User: The target is a jawed-vertebrate protein phosphatase 2A regulatory B subunit, or part of one: LPLCPYSPPHPTQVMFLGEMEEILDVIEPSQFVKIQEPLFKQVARCVSSPHFQVAERALYFWNNEYILSLIEDNCHTVLPAVFGTLYQVSKEHWNQTIVSLIYNVLKTFMEMNGKLFDELTASYKLEKQQEQQKAQERQELWQGLEELRLRRLQGTQGAKEAPLQRLTPQVATSGGQS
The starting antibody Fv is: VH: QVQLQESGPGLVKPSETLSLTCTVSGGSISNRYYRWGWIRQPPGKGLEWIGSIDSEGFTLYNPSLKSRVTISVDTSKNQFSLKMNSMTAADTAVYYCARQGGVGSGGGGSVLEHPLDYWGQGTLVTVSS VL: QSALTQPPSVSGAPGQRVAISCTGSSAIDLSYFDVHWYQQLPRTAPKLLIYGDNKRPSGVPDRFSGSQSGTSASLVITGLQPEDEADYFCQSFDMYEESIVFGTGTKVTVL

Predicted complex (target, then binder):
């Protein structure tokens, strides 16, 4: 069995997901149980891929009726293996089409086991609240940087500098000593 | 500071098309971390979301209005617009534009879940013959 | 279009505590999607009051707070003041229709 790189090239990942689906189409349920957790943890990593084609292909697994039946019969293992990633990507992904595809997967989970879905949501939301301050600071930074980038693009035809860029280091520390 | 201002006619005849424009100042409509929305409020009633658009043109619409609503963005003018066909007296309302984004759900979250953090002053549109 | 259910009105004397409920349907999961609150003073545009669970934008006093549990959310105003007399709307997201939904609105009256 060849060593599988952690992050193979994007076309290789799409092909690997296709091959995995072909195997799953004929897998016996007792064999699925043996591999389900590492398999769906890897599928979750693919959903987090910066390449939208990889994320899209990974989300396609939930369109397969046989795979869905295997997931439903094993939902207490499979749903926890992917939920954190689906939650995070639905909340942070730049491509709103991918977010909509994740909403379709989440709707399927809610219909499959609404009690488990609610438990996972509560647990994961609590974990994320403990990181909120740091993430909020990053998001405000990125929104501000994008605004400055756009202002510079608009301002290359003569607009004046942003006030922050003109801020002198007044600072103040230099002036008061005499 | 971002400011939004609605413009367009205050009176529309029944069956005609409403056309409103929102001009954004103090910020760029091209910022991919924001969406831009239209909301209306019939006199004495609550708020109804009409739809929203991002800088790439990805739209979402209120399903009850979708068949007669078009929202568009003009990044070169820093504006976005609402067109609503087949107006009736029931469409008489104050129409607001708003920005969706800002410091949303604590360091993450798709902009689709973010609040409407800046609103225009609103413009009353009356549908009357 | 689904709406979030709020009481039509609540009232209190200055200094008292009032609470405004916001209740979703099974299609509007208030635990998964954040609930936001808006204050609308008479003849003005709505203003963001609370976002996320209970975060306040700059300039909003800490007597305003929000919470969320299950299919319900709540806005609480402590130390009620005359300037709090306004309409209050909750807002969330409908995953099934991919649309923003507002609550029906609550008029707060200060006695």
């Amino acid at each position: 069995l060849p060593l599988c790189p952690y992050s193979p090239p994007h076309p290789t990942q799409v092909m690997f997901l296709g091959e995995m689906e072909e195997i799953l189409d004929v897998i016996e349920p007792s064999q699925f149980v043996k591999i389900q957790e590492p398999l769906f943890k890897q599928v979750a990593r693919c959903v987090s891929s910066p390449h939208f084609q990889v994320a899209e292909r990974a989300l396609y697994f939930w369109n397969n009726e046989y795979i869905l039946s295997l997931i439903e019969d094993n939902c207490h293992t499979v749903l926890p293996a992917v939920f954190g990633t689906l939650y995070q990507v639905s909340k942070e992904h730049w491509n709103q089409t991918i977010v909509s595809l994740i909403y379709n997967v989440l709707k399927t989970f809610m219909e499959m086991n609404g009690k488990l879905f609610d438990e996972l949501t509560a647990s994961y939301k609590l974990e994320k609240q403990q990181e909120q301050q740091k993430a909020q600071e990053r998001q405000e930074l990125w929104q501000g940087l994008e605004e400055l980038r756009l202002r510079r693009l608009q301002g290359t035809q003569g607009a004046k500098e942003a006030p922050l860029q003109r801020l002198t280091p007044q600072v103040a520390t230099s002036g008061g000593q005499s | 500071q971002v400011q939004l201002q609605e413009s367009g006619p205050g009176l529309v005849k029944p069956s005609e098309t409403l056309s409103l424009t929102c001009t954004v100042s103090g910020g760029s409509i091209s910022n991919r971390y924001y969406r831009w929305g239209w909301i209306r409020q019939p006199p004495g009633k609550g708020l109804e979301w009409i739809g929203s658009i991002d800088s790439e043109g990805f739209t979402l619409y209120n399903p009850s209005l979708k068949s007669r609503v078009t929202i568009s963005v003009d990044t070169s003018k820093n504006q976005f617009s609402l067109k609503m066909n087949s107006m009736t007296a029931a469409d008489t309302a104050v129409y607001y534009c708003a920005r969706q984004g800002g410091v949303g759900s604590g360091g993450g979250g798709s902009v689709l879940e973010h609040p409407l953090d800046y609103w225009g002053q609103g413009t009353l549109v009356t549908v009357s013959s | 279009q689904s709406a979030l259910t709020q009481p039509p009105s609540v009232s209190g004397a200055p200094g008292q505590r009032v609470a405004i409920s916001c209740t979703g349907s099974s299609a509007i999961d208030l635990s998964y999607f954040d609930v936001h609150w808006y204050q609308q003073l008479p003849r003005t545009a709505p203003k963001l009051l609370i976002y996320g669970d209970n975060k306040r934008p700059s300039g909003v006093p800490d007597r305003f707070s929000g919470s969320q549990s299950g299919t319900s959310a709540s806005l609480v105003i402590t130390g009620l003041q005359p300037e709090d007399e306004a309409d209050y709307f909750c807002q969330s997201f409908d995953m099934y229709e991919e649309s923003i939904v507002f609550g029906t609105g609550t008029k707060v009256t200060v006695l």
Where do they meet?

Expert: On a mostly helical surface, where hydrophobic Tyr87, Tyr103, Leu106, Met110 and Phe117 lie among polar Lys91, Gln96, Lys107, Asp118 and Lys125. Binder residues carry VH or VL, target residues have no prefix, and each chain is numbered sequentially. All structures and outcomes here are model predictions, plausible but untested.

User: Each variant is compared with the parent, the best design so far. What does VH V103L + VH G108S do?

Expert: It ranks about the same, so the parent stays. Both CDR-H3 positions begin with little or no contact. VH Leu103 grazes Gln136 and Glu140, and the VH Ser108 backbone hydrogen-bonds to Gln139, but VH Asp54 loses its bond to Gln96.

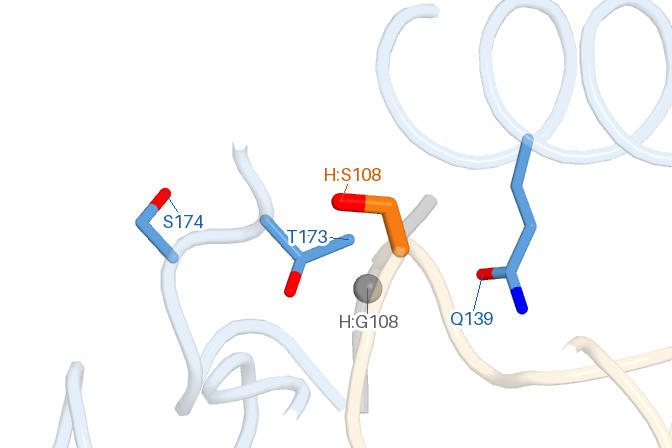
VH G108S near Gln139, with the old side chain gray, the new one orange and target residues blue. These views use one predicted model apiece and draw its polar contacts as dashes; only those that persist from model to model count as bonds in the text.

User: And VH S110A + VL Y32D?

Expert: This ranks worse. VH Ala110 keeps the serine's backbone bond to Lys91. In CDR-L1, VL Tyr32 rests against Tyr87, Lys91, Leu106, Phe117 and Thr121; aspartate gives up that packing while gaining a salt bridge to Lys125. Losing the ring is the likelier cost, though the mutations are not separated.

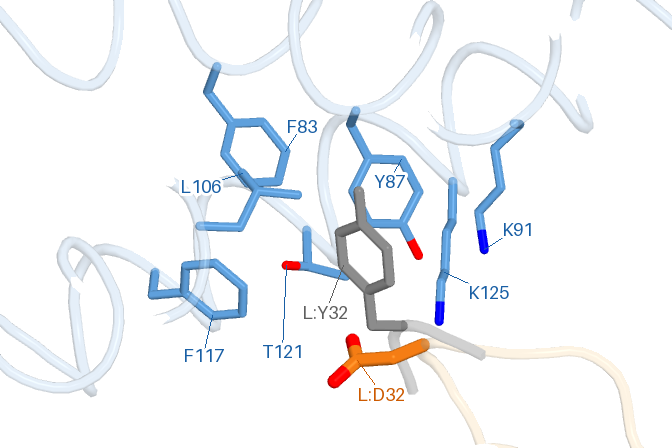
VL Y32D among Tyr87, Leu106, Phe117 and Lys125.

User: What about VH Y34L + VH G106E?

Expert: The ranking holds level. Neither position, in CDR-H1 and CDR-H3 respectively, has a steady target contact before or after.

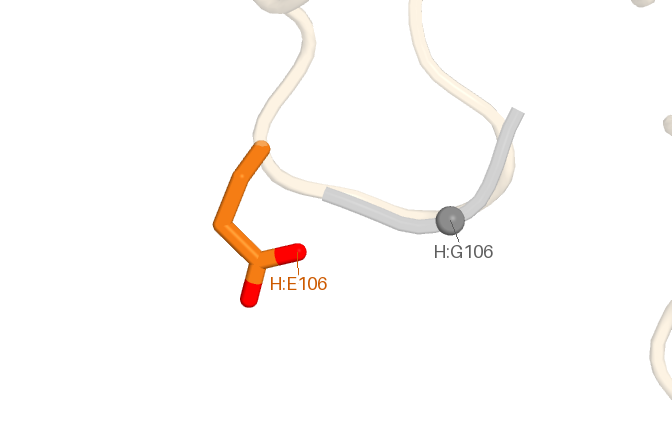
VH G106E, with no target residue close enough to show.

User: VH Y34H + VH G107R?

Expert: Again, no real change. Both positions stay clear of the target. Elsewhere, VH Arg32 and VH Tyr33 meet Trp94, while contacts with Gln96 slip away.

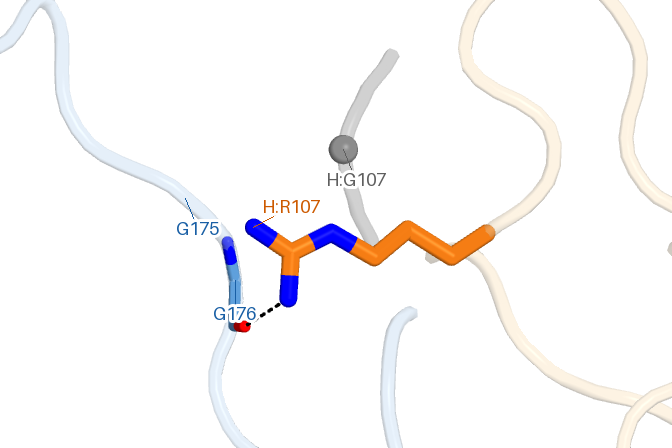
VH G107R near Gly175 and Gly176.

User: How does VL D29K + VL M95Y fare?

Expert: It ranks worse. VL Lys29 replaces a like-charge encounter with Asp118 by a salt bridge, which looks favorable. But VL Met95 in CDR-L3 touches Tyr103, Leu106 and Lys107, whereas tyrosine reaches Lys107 and Met110. The ring may fit poorly, although the pair prevents firm blame.

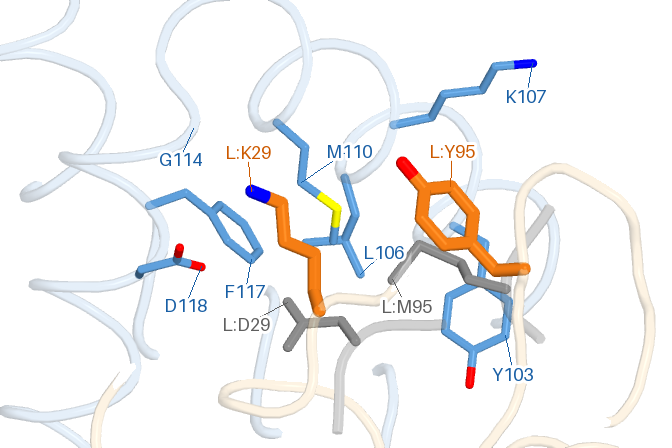
VL M95Y and VL D29K beside Leu106, Lys107, Met110 and Asp118.

User: VH D54T + VH G107S?

Expert: It ranks alongside the parent. In CDR-H2, threonine only brushes Gln96, which the aspartate hydrogen-bonds, and VH Ser107 newly touches Glu92. That hydrogen bond seems dispensable.

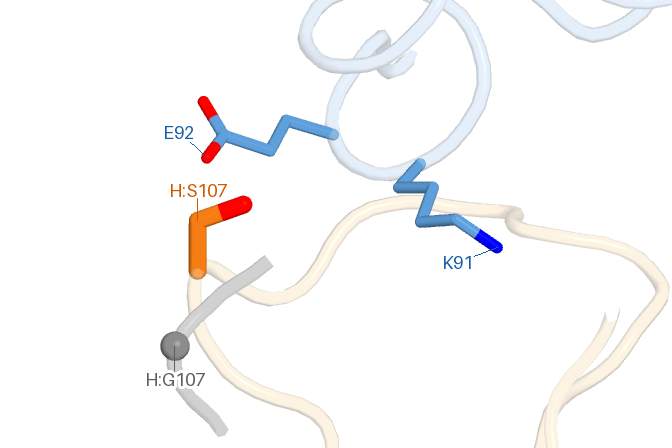
VH G107S near Lys91 and Glu92.

User: What happens with VH S110T + VL E98G?

Expert: The variant ranks worse. VH Thr110 keeps the backbone bond to Lys91 but leans on Val99 instead. Glycine in CDR-L3 removes the glutamate's hydrogen bond to Ser100 and its contact with Tyr103. Either mutation could be responsible.

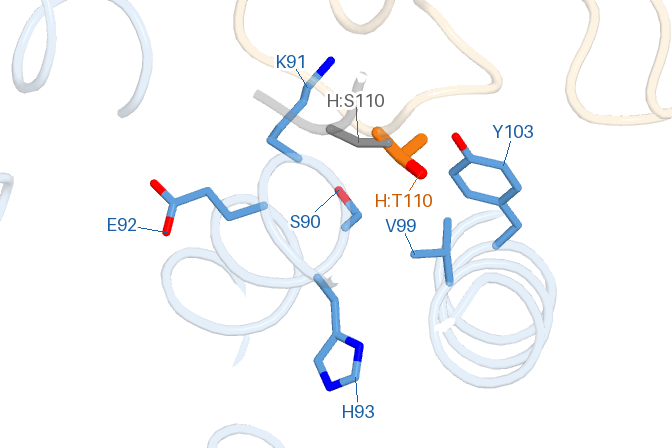
VH S110T near Lys91, Val99 and Tyr103.

User: And VL M95F alone?

Expert: It ranks worse. Phenylalanine retains methionine's partners and adds Met110 and a backbone bond to Lys107, so the contacts do not explain the drop. Given the tyrosine variant too, a rigid ring may suit this spot less than an aliphatic chain.

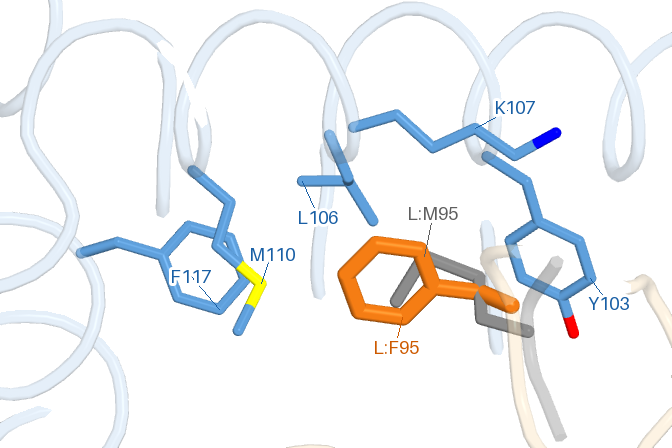
VL M95F against Tyr103, Leu106, Lys107 and Met110.

User: VH R35Q + VL F93I?

Expert: This ranks better and becomes the parent. Glutamine in CDR-H1 abandons the arginine's hold on Gln96, while isoleucine in CDR-L3 touches Tyr103 as phenylalanine does. The VH Gly109 backbone now bonds to His93 and Gln96, and VH Ser110 meets Tyr103. The smaller side chains may let CDR-H3 settle, but neither earns the credit alone.

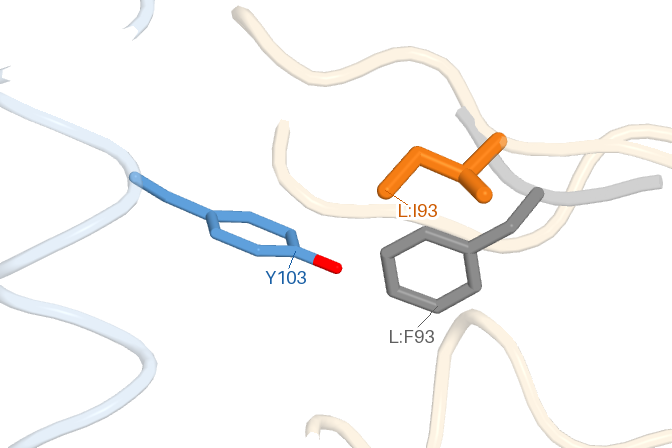
VL F93I beside Tyr103.

User: What does VH E113W do?

Expert: It ranks worse. This CDR-H3 glutamate forms a salt bridge with Lys91. Tryptophan contacts Tyr87, Ser90 and Lys91 but cannot pair charges, and the pose shifts, breaking the VH Gly109 bond to His93. Lost charge and added bulk probably both matter.

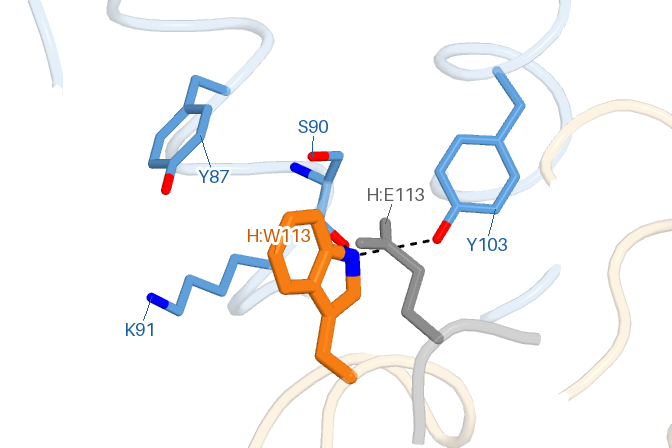
VH E113W near Tyr87, Ser90, Lys91 and Tyr103.

User: VL Y32F?

Expert: The variant ranks better and is carried forward. Removing the hydroxyl sacrifices a hydrogen bond to Ser90, but the ring stays against Phe83, Tyr87, Leu106, Phe117 and Thr121. As the pose adjusts, VL Asp34 pairs with Lys91. This largely nonpolar pocket appears to prefer a ring without a polar tip.

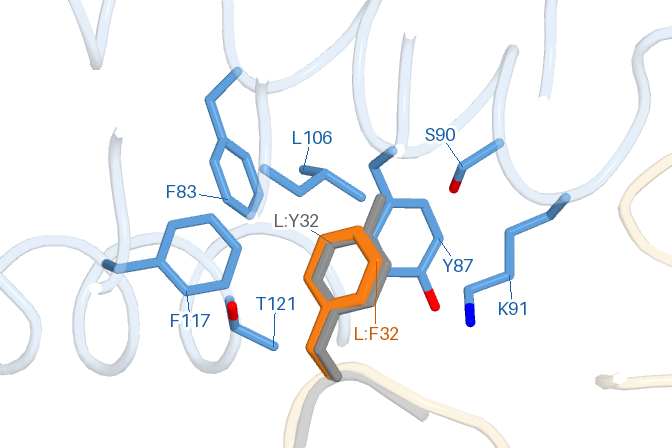
VL Y32F among Phe83, Tyr87, Ser90, Leu106 and Phe117.

User: How about VH G108Y?

Expert: It ranks worse. Glycine only skims Lys91, Glu92 and His93, whereas tyrosine presses against Glu92, His93, Trp94 and Gln139. Added contact does not account for the result. Since serine is tolerated here in an earlier pair, bulk may be what disturbs the loop.

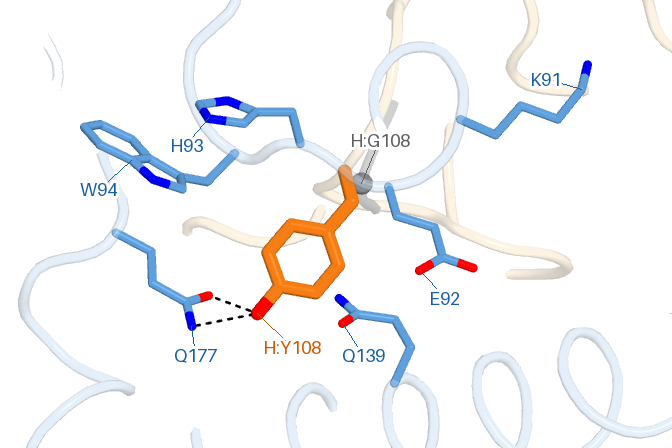
VH G108Y near Glu92, His93, Trp94 and Gln139.

User: VL L30G + VL I93N?

Expert: This pair ranks worse. VL position 30 has no steady contact either way, and asparagine loses isoleucine's contact with Tyr103. VL Phe32 also leaves Phe83. The polar replacement could be at fault, or glycine could loosen CDR-L1.

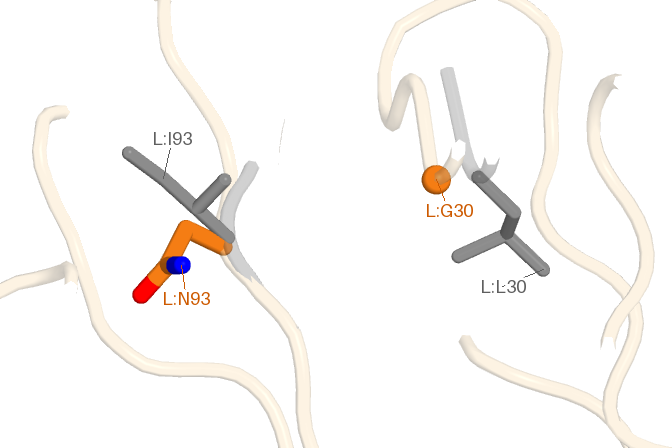
VL I93N and VL L30G, with no target residue close enough to show.

User: And VL D53E?

Expert: The ranking barely moves, and the parent stays. Either acid in CDR-L2 forms a salt bridge with Lys125, so chain length seems unimportant here.

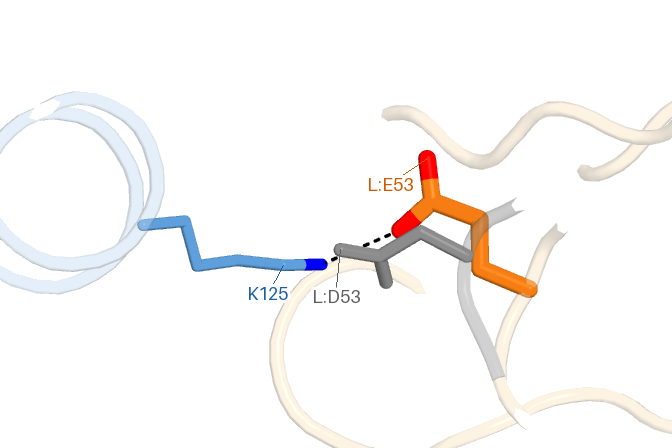
VL D53E beside Lys125.

User: What about VL F32L?

Expert: It ranks worse. Leucine still reaches Tyr87, Leu106 and Phe117 but loses Phe83 and Thr121, and the salt bridge from VL Asp34 to Lys91 breaks. The pocket seems to need the ring's size and shape as well as its hydrophobicity.

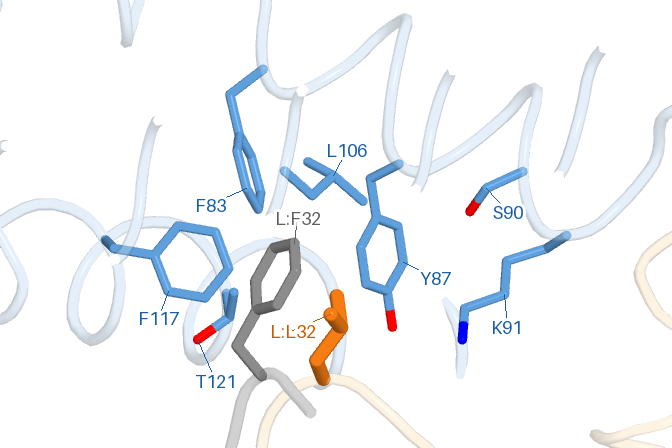
VL F32L among Phe83, Tyr87, Leu106, Phe117 and Thr121.

User: VL F32Q + VL E98W?

Expert: It ranks worse, and the binder adopts a different pose. VL Gln32 lies outside the pocket, hydrogen-bonding to Asn104 and Lys107. VL Trp98 loses the glutamate's salt bridge to Lys107 and takes over Tyr87, Leu106 and Phe117, also touching Met110. The patch apparently attracts a ring even from another loop, in a less favorable arrangement.

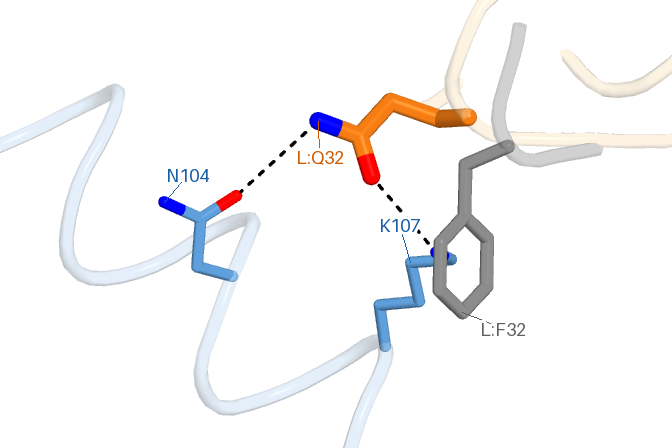
VL F32Q near Asn104 and Lys107.

User: VL S31L + VL M95L?

Expert: This ranks better and replaces the parent. In CDR-L1, VL Leu31 trades serine's hydrogen bond to Asp118 for packing against Asp118, Thr121 and Ala122, keeping the backbone bond to Lys125. VL Leu95 holds Leu106, Lys107 and Met110 and adds Tyr103. Both plausibly improve the nonpolar fit, but their shares are unknown.

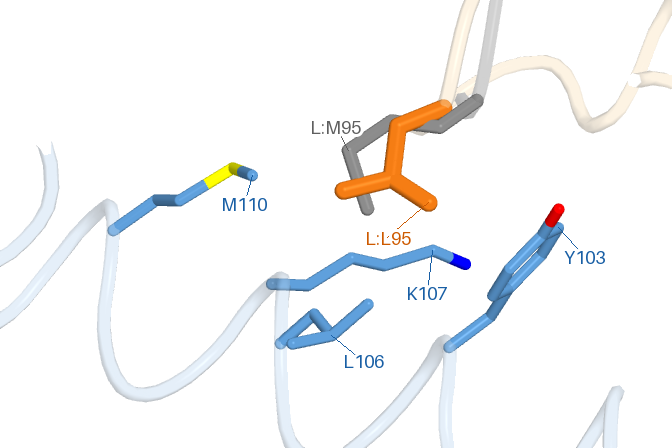
VL M95L against Tyr103, Leu106, Lys107 and Met110.

User: Which design is best overall?

Expert: That last variant, carrying VH R35Q + VL S31L + VL Y32F + VL F93I + VL M95L. It ranks far better than the start, and its predicted interface is confident: VH: QVQLQESGPGLVKPSETLSLTCTVSGGSISNRYYQWGWIRQPPGKGLEWIGSIDSEGFTLYNPSLKSRVTISVDTSKNQFSLKMNSMTAADTAVYYCARQGGVGSGGGGSVLEHPLDYWGQGTLVTVSS VL: QSALTQPPSVSGAPGQRVAISCTGSSAIDLLFFDVHWYQQLPRTAPKLLIYGDNKRPSGVPDRFSGSQSGTSASLVITGLQPEDEADYFCQSIDLYEESIVFGTGTKVTVL

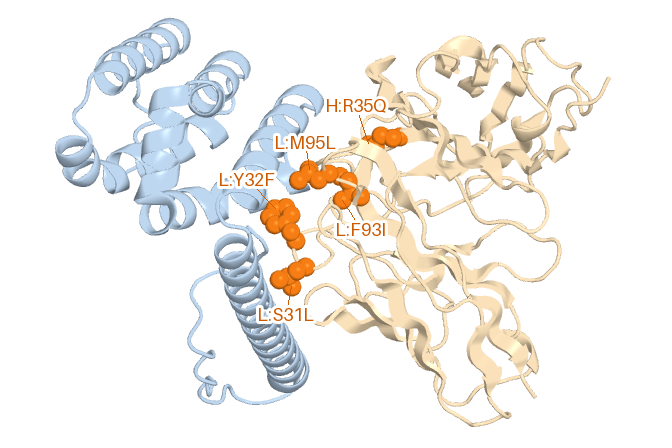
The final complex, with the target pale blue, the binder pale orange and changed side chains as orange spheres.

User: What does this target want from a binder?

Expert: The predictions favor a nonpolar core supplied by VL. Most clearly, they favor phenylalanine at VL 32, in the pocket of Phe83, Tyr87, Leu106 and Phe117. Around it go aliphatic side chains, each introduced as part of a pair: VL Leu31 by Thr121 and Ala122, VL Ile93 on Tyr103, and VL Leu95 by Leu106 and Met110.

At the rim, acids meet lysines: VH Glu113 and VL Asp34 at Lys91, VL Glu98 at Lys107, and either acid at VL 53 for Lys125. Small CDR-H3 residues lay their backbone along Lys91, His93 and Gln96.

The predictions disfavor smaller or polar residues at VL 32, rings at VL 95, and bulky aromatics at VH 108 or VH 113, even when those add contacts.